The target is a DUF4178 domain-containing protein from Maricaulis sp.

Target sequence: MTLISSLAPLAIAVSGVLSDAPVPQDIRFDVFRNGSPMGAHEVAFSRTDAGDLRVDIDIDLSVRFGPIQVFRYEHDATEYWRNGDLVAVQAATFSDGEWSRWQAGFEQASQIDFDVLPPSSHWLGYDPTLSAVLNTETGEAMEVVIESYEPAPFDTGAGSVMARRVRMTGSLTVDLWYDEAGNWVGCEFEARGQRIRYVLAT

Starting nanobody (VHH), numbered sequentially along the chain: QVQLVESGGGLVRTGGSLRLSCAASGSLSDYIRMKWYRQAPGLQREWIATIRWFPPRLYASSVEGRFTGSRENEETVYLYLNNLEPEDTAVYYCEVIHVYKPKSYWGQGTQVTVSS

Predicted complex (target, then binder):
């Protein structure tokens, strides 16, 4: 006879090994501006001691002309997820020469109303019925329209997969691609007249 | 004003399978989160799955690989329980959370009993 958790211990005759719960595989994109490399967007997953999913987002983009840096953007965020819900976020963003920072959920474990809005970090994807997301740069809701398309062949840059395109418009305009298992595999948008394309790294 | 009724529980032998359903008295198209929980005798209610309209679906490590959820229409969400073991014996509950209303809705639960 096997007891829940107590047997693995307490799962049926299996003793002693505390396993980490499975986490998603880390994601890395190389980011291109009009076909020229400009940096990377990374999402790393881990488990906290309390059993929450920790998600570390690191975006590091720059454009240089010779020795001169003419553009710099950096976004560092940590998300904590419990039972499929976002429960805490902290973020720091360098844009237009200035840092901005915000956080929520760290004072009290369950004070956050934003736990029903998905963050605009893209890795988990979006329910097509949403009309708002949590802007991870500001901590404020931003209005969006989400369109989802049927899966089609998509070139990740590292190979072709069947992927569903998701187009978000409104306060944010971006195209996202997710494979049939829901993994985030592509991103494209236009910023300041420049085409930005994510290429999945292995 | 959404009411949820879980069904599909029952007695099953170790290694067996069941399909649970959560039926709504209205459309679920306005809700972005559907979750499954279970509560074994003497234990706290345990989250086991979050079922989204599109993948990924999220599962507790205790059930990942064995349980699969789906949302096939606007009124019904399913949880497929495979390779059941005695420790899966519990009352299974569904919860629906609406994005724009500070409200969740719960069903009354359906009993799953796994015999050795």
């Amino acid at each position: 006879m096997t007891l829940i958790s107590s047997l693995a211990p307490l799962a049926i005759a299996v003793s002693g090994v505390l396993s980490d719960a499975p986490v998603p595989q880390d994601i890395r994109f190389d980011v291109f501006r009009n076909g020229s490399p400009m940096g990377a967007h990374e999402v790393a997953f881990s488990r906290t001691d309390a059993g929450d999913l920790r998600v570390d987002i690191d975006i590091d983009l720059s454009v240089r002309f010779g020795p001169i840096q003419v553009f710099r953007y950096e976004h560092d965020a940590t998300e904590y997820w419990r039972n499929g819900d976002l429960v805490a976020v902290q973020a720091a963003t360098f844009s237009d020469g200035e840092w901005s920072r915000w956080q929520a959920g760290f004072e009290q474990a369950s004070q956050i109303d934003f736990d029903v809005l998905p963050p605009s970090s893209h890795w988990l994807g979006y329910d097509p019925t949403l009309s708002a997301v949590l802007n991870t740069e500001t901590g404020e809701a931003m209005e969006v329209v989400i369109e989802s398309y049927e899966p089609a062949p998509f070139d990740t840059g590292a190979g072709s997969v069947m992927a569903r395109r998701v187009r978000m418009t409104g306060s944010l305009t971006v195209d996202l691609w997710y494979d049939e298992a829901g993994n985030w595999v592509g991103c494209e948008f236009e910023a300041r007249g420049q085409r930005i394309r994510y290429v999945l790294a292995t | 004003q959404v009411q949820l009724v879980e069904s599909g529980g029952g007695l099953v032998r170790t290694g067996g399978s069941l399909r649970l359903s959560c039926a709504a008295s209205g459309s679920l198209s306005d809700y972005i989160r559907m979750k499954w929980y279970r509560q074994a005798p003497g234990l706290q209610r345990e989250w086991i799955a979050t079922i989204r309209w599109f993948p990924p679906r999220l599962y507790a490590s205790s059930v990942e690989g064995r349980f699969t959820g789906s949302r096939e229409n606007e009124e019904t969400v399913y949880l497929y329980l495979n390779n059941l073991e005695p420790e899966d014996t519990a009352v299974y509950y569904c919860e629906v959370i609406h994005v724009y209303k500070p409200k969740s809705y719960w069903g009354q639960g359906t009993q799953v009993t796994v015999s050795s």

Every structure and binding outcome here is a computed prediction, and none has been measured.

## Trial 1

Predicted affinity after R52K/F54Y/P56Q/L58I stands below that of the working design, initially the starting nanobody. These CDR2 substitutions keep a positive charge at 52, an aromatic ring at 54 and an aliphatic group at 58, while removing a proline. Neither sequence has a reliable placement on the target, so contacts cannot explain the difference.

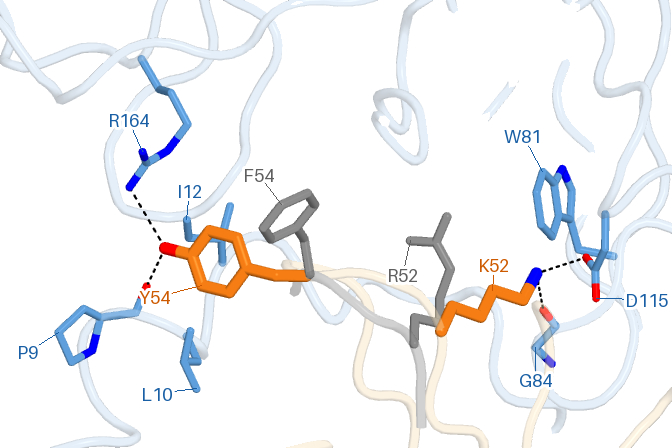
F54Y and R52K near target W81, G84 and D115, with the old binder overlaid on the new pose, old side chains gray, new ones orange and target residues blue. Throughout, dashed lines are the polar contacts of just the one model drawn; some don't hold up in repeat predictions, and the text doesn't count them.

## Trial 2

R33Y leaves the binder's predicted hold on the target looser than the working design's. This CDR1 position trades a positive charge for an aromatic ring and can no longer form salt bridges. With both poses uncertain, no particular lost contact can be named.

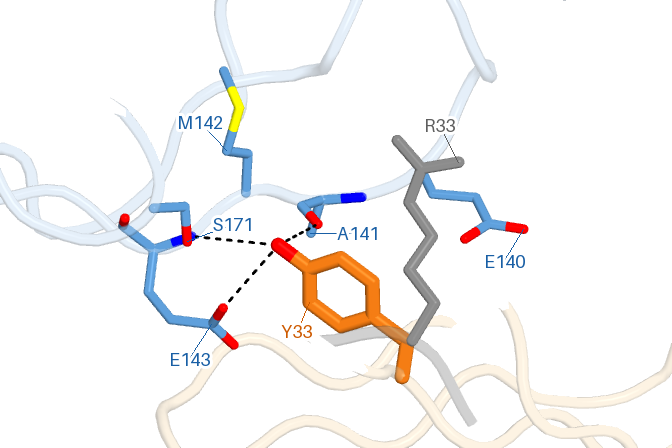
R33Y with target E140, M142 and E143, the old binder overlaid on the new pose.

## Trial 3

The R52V/P55Q variant is predicted to bind the target worse. In CDR2, a long, charged side chain becomes short and nonpolar, and a proline gives way to flexible glutamine. The binding mode remains unresolved, and the starting sequence is kept.

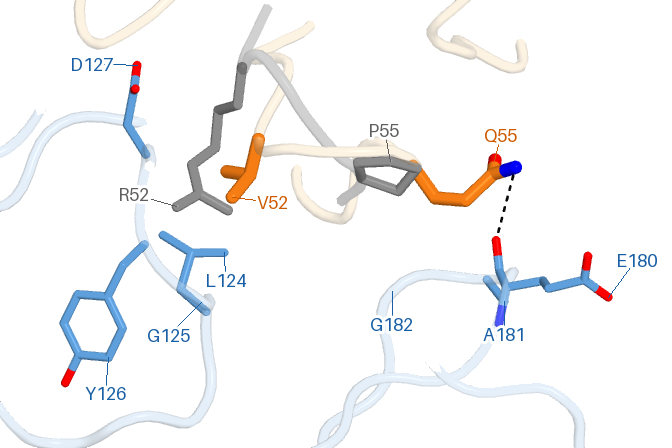
P55Q and R52V with target L124 to D127 and E180 to G182.

## Trial 4

Modelled affinity after R52L stands below that of the working design. Leucine removes the charge and side-chain hydrogen bonding at this CDR2 position, although there is no dependable pose to show whether either mattered.

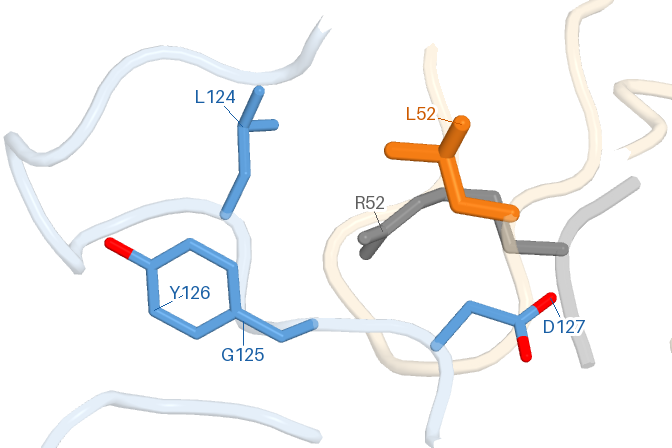
R52L with target L124, G125, Y126 and D127.

## Trial 5

S29T/W53D/P55D/Y100R loosens the binder's expected hold on the target. The set reaches all three CDRs, making CDR2 more acidic and CDR3 more basic while removing two aromatic rings. The complex is still poorly defined, and no substitution can be singled out.

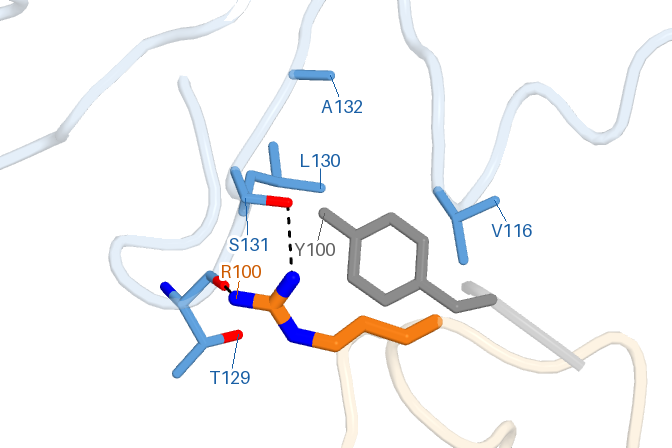
Y100R with target V116 and T129 to A132.

## Trial 6

The F54G variant binds the target worse in the prediction. Glycine removes an aromatic side chain from CDR2 and frees the backbone. Either could be costly, but the uncertain structures cannot distinguish them.

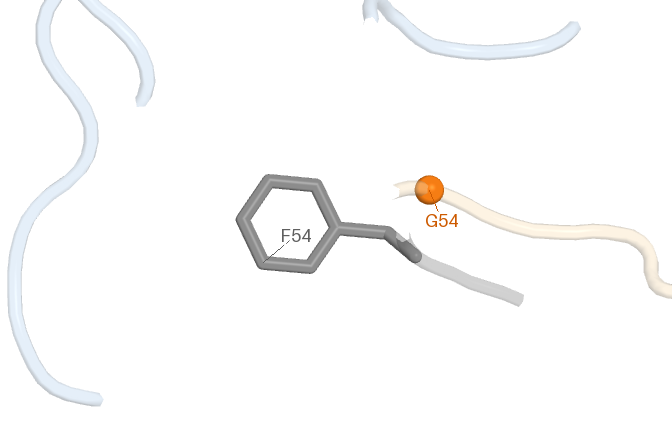
F54G, with the old binder overlaid on the new pose and no target residue close enough to draw.

## Trial 7

Computed affinity after K35I/W53I/F54K/Y100Q falls below that of the working design. CDR1 loses a positive charge, and three aromatic residues in CDR2 and CDR3 are replaced. No credible interface emerges to explain the decline.

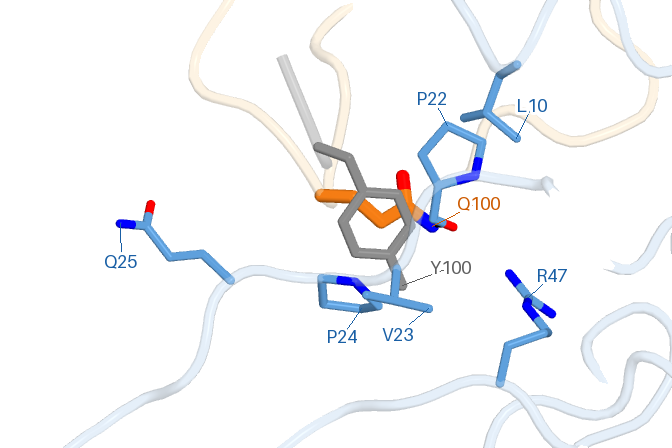
Y100Q with target P22 to Q25 and R47, the old binder overlaid on the new pose.

## Trial 8

R52Y leaves the predicted hold on the target looser. Tyrosine offers CDR2 a flat ring and a hydroxyl in place of arginine's charge, but in this background it has no identifiable partner on the target.

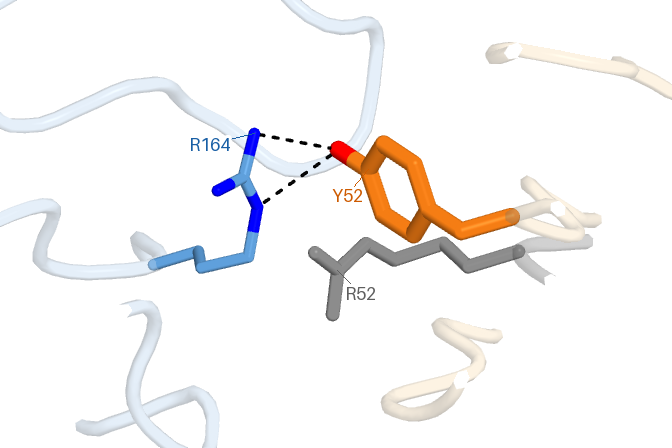
R52Y with target R164, the old binder overlaid on the new pose.

## Trial 9

The I32A/R52E/F54L/Y100M variant is expected to bind worse than the working design. It shortens a CDR1 side chain, reverses a charge in CDR2, and removes rings from CDR2 and CDR3. Its placement is too uncertain to separate these effects.

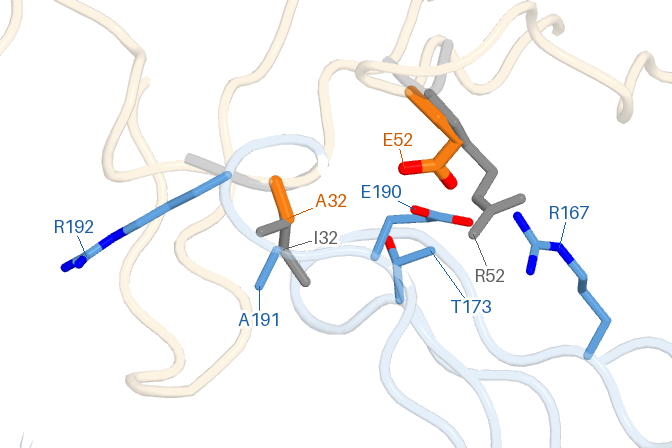
R52E and I32A with target R167, E190 and R192, the old binder overlaid on the new pose.

## Trial 10

Predicted affinity after P55Y stands below that of the working design. Tyrosine adds bulk and lifts proline's constraint on the CDR2 backbone, without producing a well-defined complex. The starting sequence remains the working design.

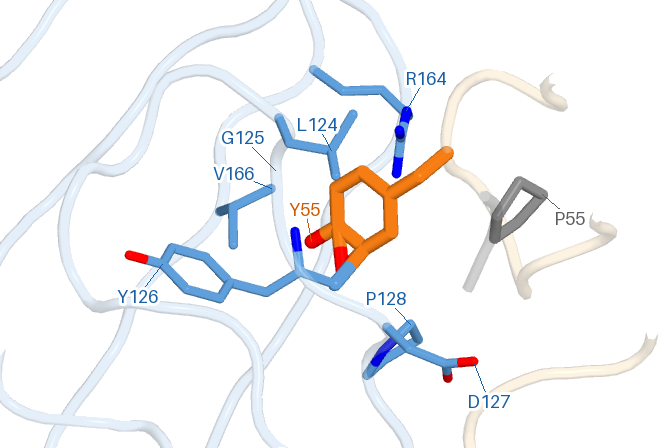
P55Y with target L124 to P128, R164 and V166.

## Trial 11

L58F leaves the binder's predicted hold tighter, and the variant becomes the working design. Where leucine had no assignable contacts, F58 in CDR2 packs against target G84 and L124 in a pose that is now credible. These residues belong to separate loops, and glycine leaves its backbone exposed to a flat ring. Phenylalanine plausibly spans this patch better than leucine and so helps fix the binder's orientation.

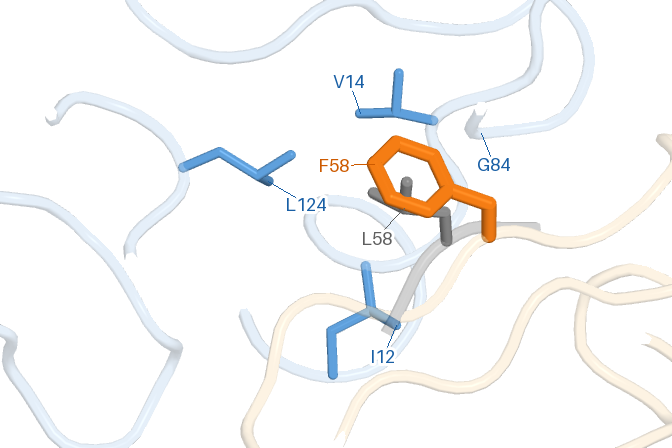
L58F with target I12, V14, G84 and L124.

## Trial 12

The P55G variant is predicted to bind much worse and is set aside. Binder P55 only grazes target E180, A181 and G182, yet with glycine the reliable pose is lost. Such light contacts hardly account for the drop. Proline may instead support the shape of CDR2 in this particular background.

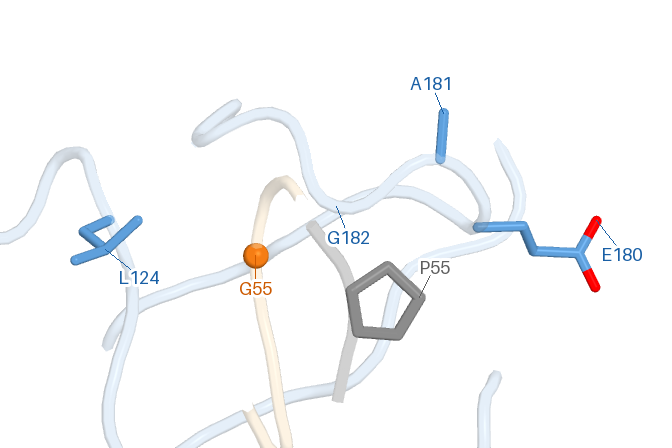
P55G with target L124, E180, A181 and G182.

## Trial 13

Modelled affinity after I97V stands about level with that of the working design. Both side chains at this CDR3 position merely brush target V116. Nearby, binder V99 gains packing on V116, while binder Y100 loses its packing on target S131 and its hydrogen bonds to the backbone of S131 and A132. These changes may offset one another, and I97 is retained.

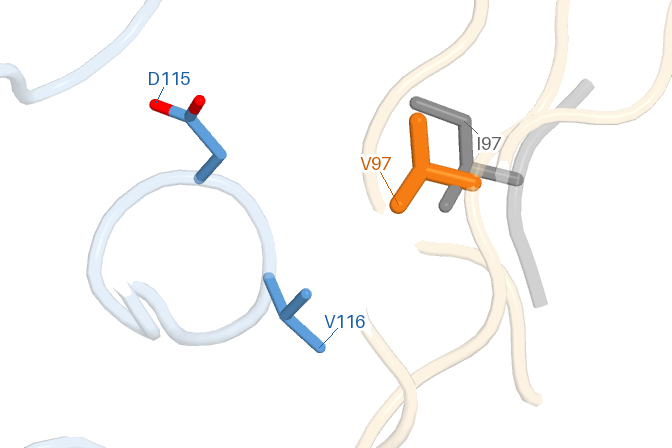
I97V with target D115 and V116.

## Trial 14

I32Y/P55G/V99S/Y100K tightens the predicted hold on the target, and all four substitutions are carried forward. The pose shifts. In CDR1, I32 packed on target V116 and L130, whereas Y32 lies against Y126, D127 and P128 and hydrogen bonds to the Y126 backbone. In CDR3, V99 only skimmed target V116 and L117, whereas S99 hydrogen bonds to D127 and T129, polar partners suited to a small hydroxyl side chain. Binder Y100 packed and hydrogen bonded at target S131 and A132, while K100 packs on T129 and bonds to its backbone. Position 55 stays peripheral, with glycine lightly touching target L124, A181 and G182.

Elsewhere, binder R52 exchanges hydrogen bonds to the backbone of target L124 and G125 for one to the G84 backbone and a salt bridge with D85. Framework E64 gains packing on target P22, and binder R33 loses its bond to the target D115 backbone. No single substitution can take the credit, but P55G, so costly alone, is tolerated in this combination.

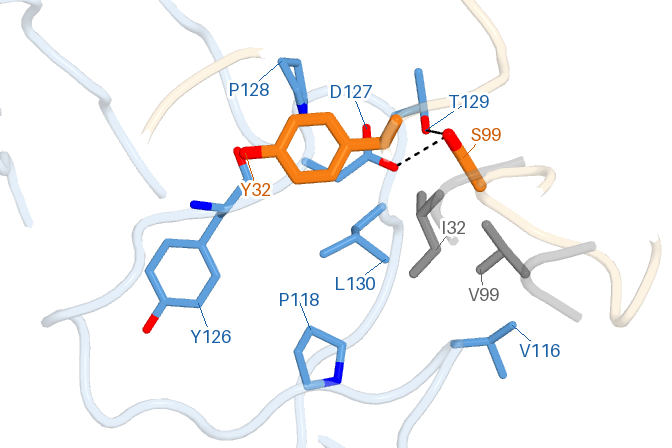
I32Y and V99S with target V116, P118 and Y126 to L130.

## Trial 15

The R33V/T50V/R52P/F54Q variant is predicted to bind far worse and is discarded. In the working design, CDR1 residue R33 forms salt bridges with target D85 and D115. In CDR2, T50 hydrogen bonds to the target N83 backbone and packs on G84, R52 engages G84, D85 and L124, and F54 packs on R164. The variant has no dependable pose. Valine and proline side chains can supply neither charge nor hydrogen bonds, so loss of this polar network is a likely cause, though proline may also distort the loop.

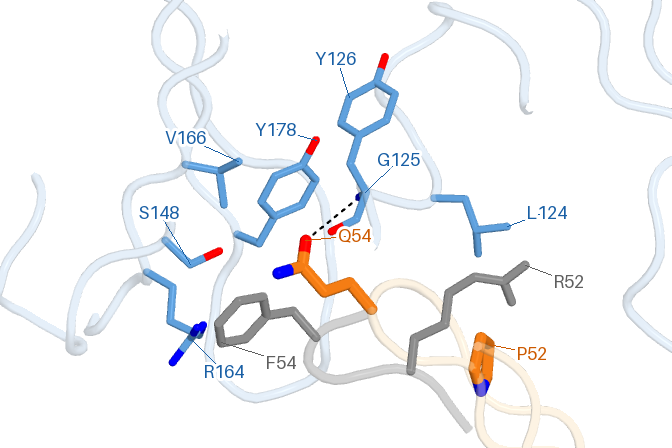
F54Q and R52P with target L124 to Y126, R164 and Y178.

## Trial 16

Predicted affinity after R52Y/P56K stands above that of the working design, which the variant replaces. Like arginine, binder Y52 hydrogen bonds to the target G84 backbone and packs on L124, although the salt bridge with D85 is gone. Binder P56 packed on L124, and the longer K56 reaches target W123 as well, consistent with lysine's hydrocarbon stem lying along a nonpolar surface.

Binder R33 regains its bond to the target D115 backbone, and binder W53 gains packing on D127. Binder Y32 leaves target Y126 and P128 and packs on L130. R52Y alone was unfavorable in the starting sequence, so the gain may come from K56, from the pair, or from a background that now positions tyrosine usefully.

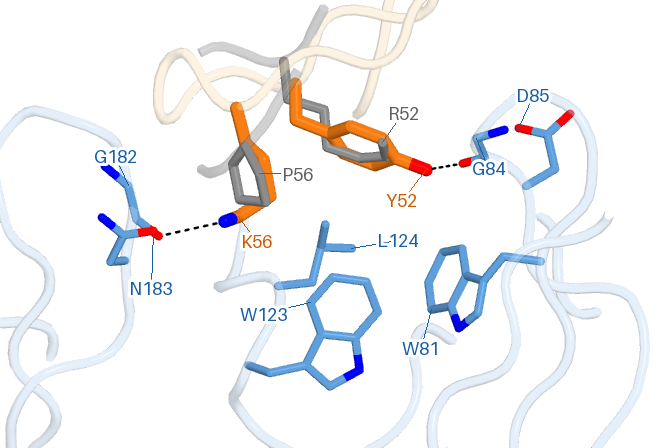
R52Y and P56K with target G84, D85, W123, L124 and G182.

## Trial 17

W53S leaves the computed hold on the target tighter and is adopted. In CDR2, tryptophan packed against target D127 and P128, whereas serine hydrogen bonds to D127. Binder R33 also gains packing on target D115. A small hydroxyl probably suits the aspartate better than a bulky, largely nonpolar ring, and may let the neighboring loops settle closer.

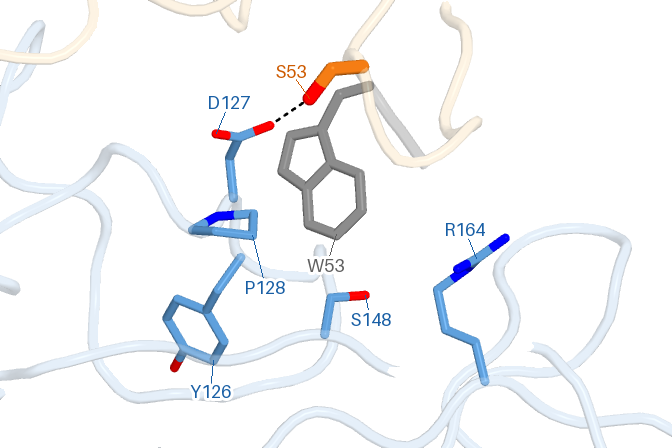
W53S with target Y126, D127, P128 and R164.

## Trial 18

The T50L/Y52M/F54K/F58G variant is expected to bind far worse and is not kept. In the working design's CDR2, T50 and Y52 hydrogen bond to the backbone of target N83 and G84, respectively. F54 lies along target L124 to D127, and F58 covers G84, W123 and L124. The substitutions remove both hydroxyls and all three rings, and the variant can no longer be placed reliably. Losing F58 is a plausible contributor, given the earlier effect of L58F, but its share is not isolated.

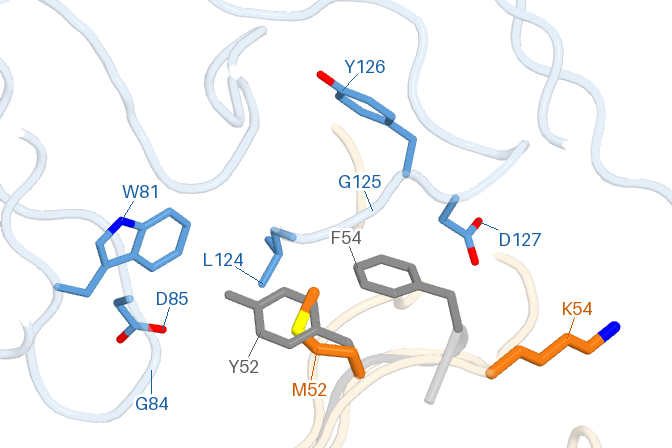
F54K and Y52M with target G84, D85 and L124 to D127, the variant overlaid on the earlier design's pose.

## Final design and target preferences

The best design is that of trial 17, carrying I32Y/R52Y/W53S/P55G/P56K/L58F/V99S/Y100K. It is predicted to bind far better than the starting nanobody, with a confidently modelled interface.

Final sequence: QVQLVESGGGLVRTGGSLRLSCAASGSLSDYYRMKWYRQAPGLQREWIATIYSFGKRFYASSVEGRFTGSRENEETVYLYLNNLEPEDTAVYYCEVIHSKKPKSYWGQGTQVTVSS

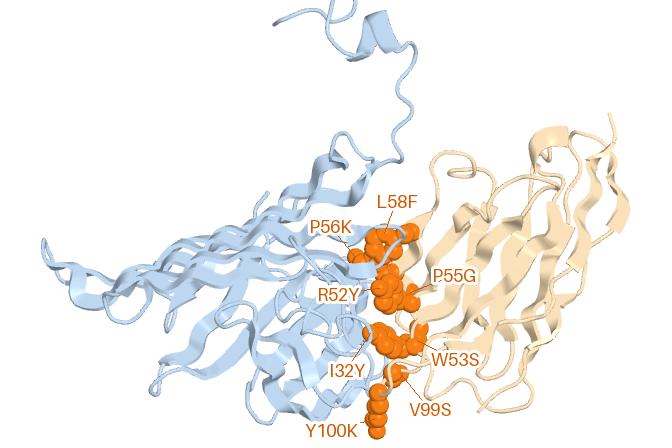
The whole final complex, with the target pale blue, the binder pale orange and side chains that differ from the start as orange spheres.

The predictions favor an aromatic CDR2 surface over the target loops around G84 and L124. Binder F58 has the most direct support and is flanked by Y52 and F54, while the long K56 packs on target W123 and L124 and bonds to the G182 backbone. Binder Y52, T50 and framework W47 supply hydrogen bonds to the backbone of target G84 and N83.

The target's aspartates call for polar partners. Positive charges at binder R33 and K35 pair with D85 on a target strand, and R33 also pairs with D115. Small hydroxyl side chains fit at binder 53, against target D127, and at 99, against target T129. Binder Y32 packs on target D127 and L130 and bonds to the D115 backbone, while binder K100 rests on T129.

The predictions disfavor restoring tryptophan at 53, and combinations that strip the CDR2 rings or the polar groups at 33, 50 and 52. Shortening I97 offers no evident gain. G55 and Y52 are best kept with their accompanying substitutions, since each was predicted to weaken binding when introduced alone into an earlier design.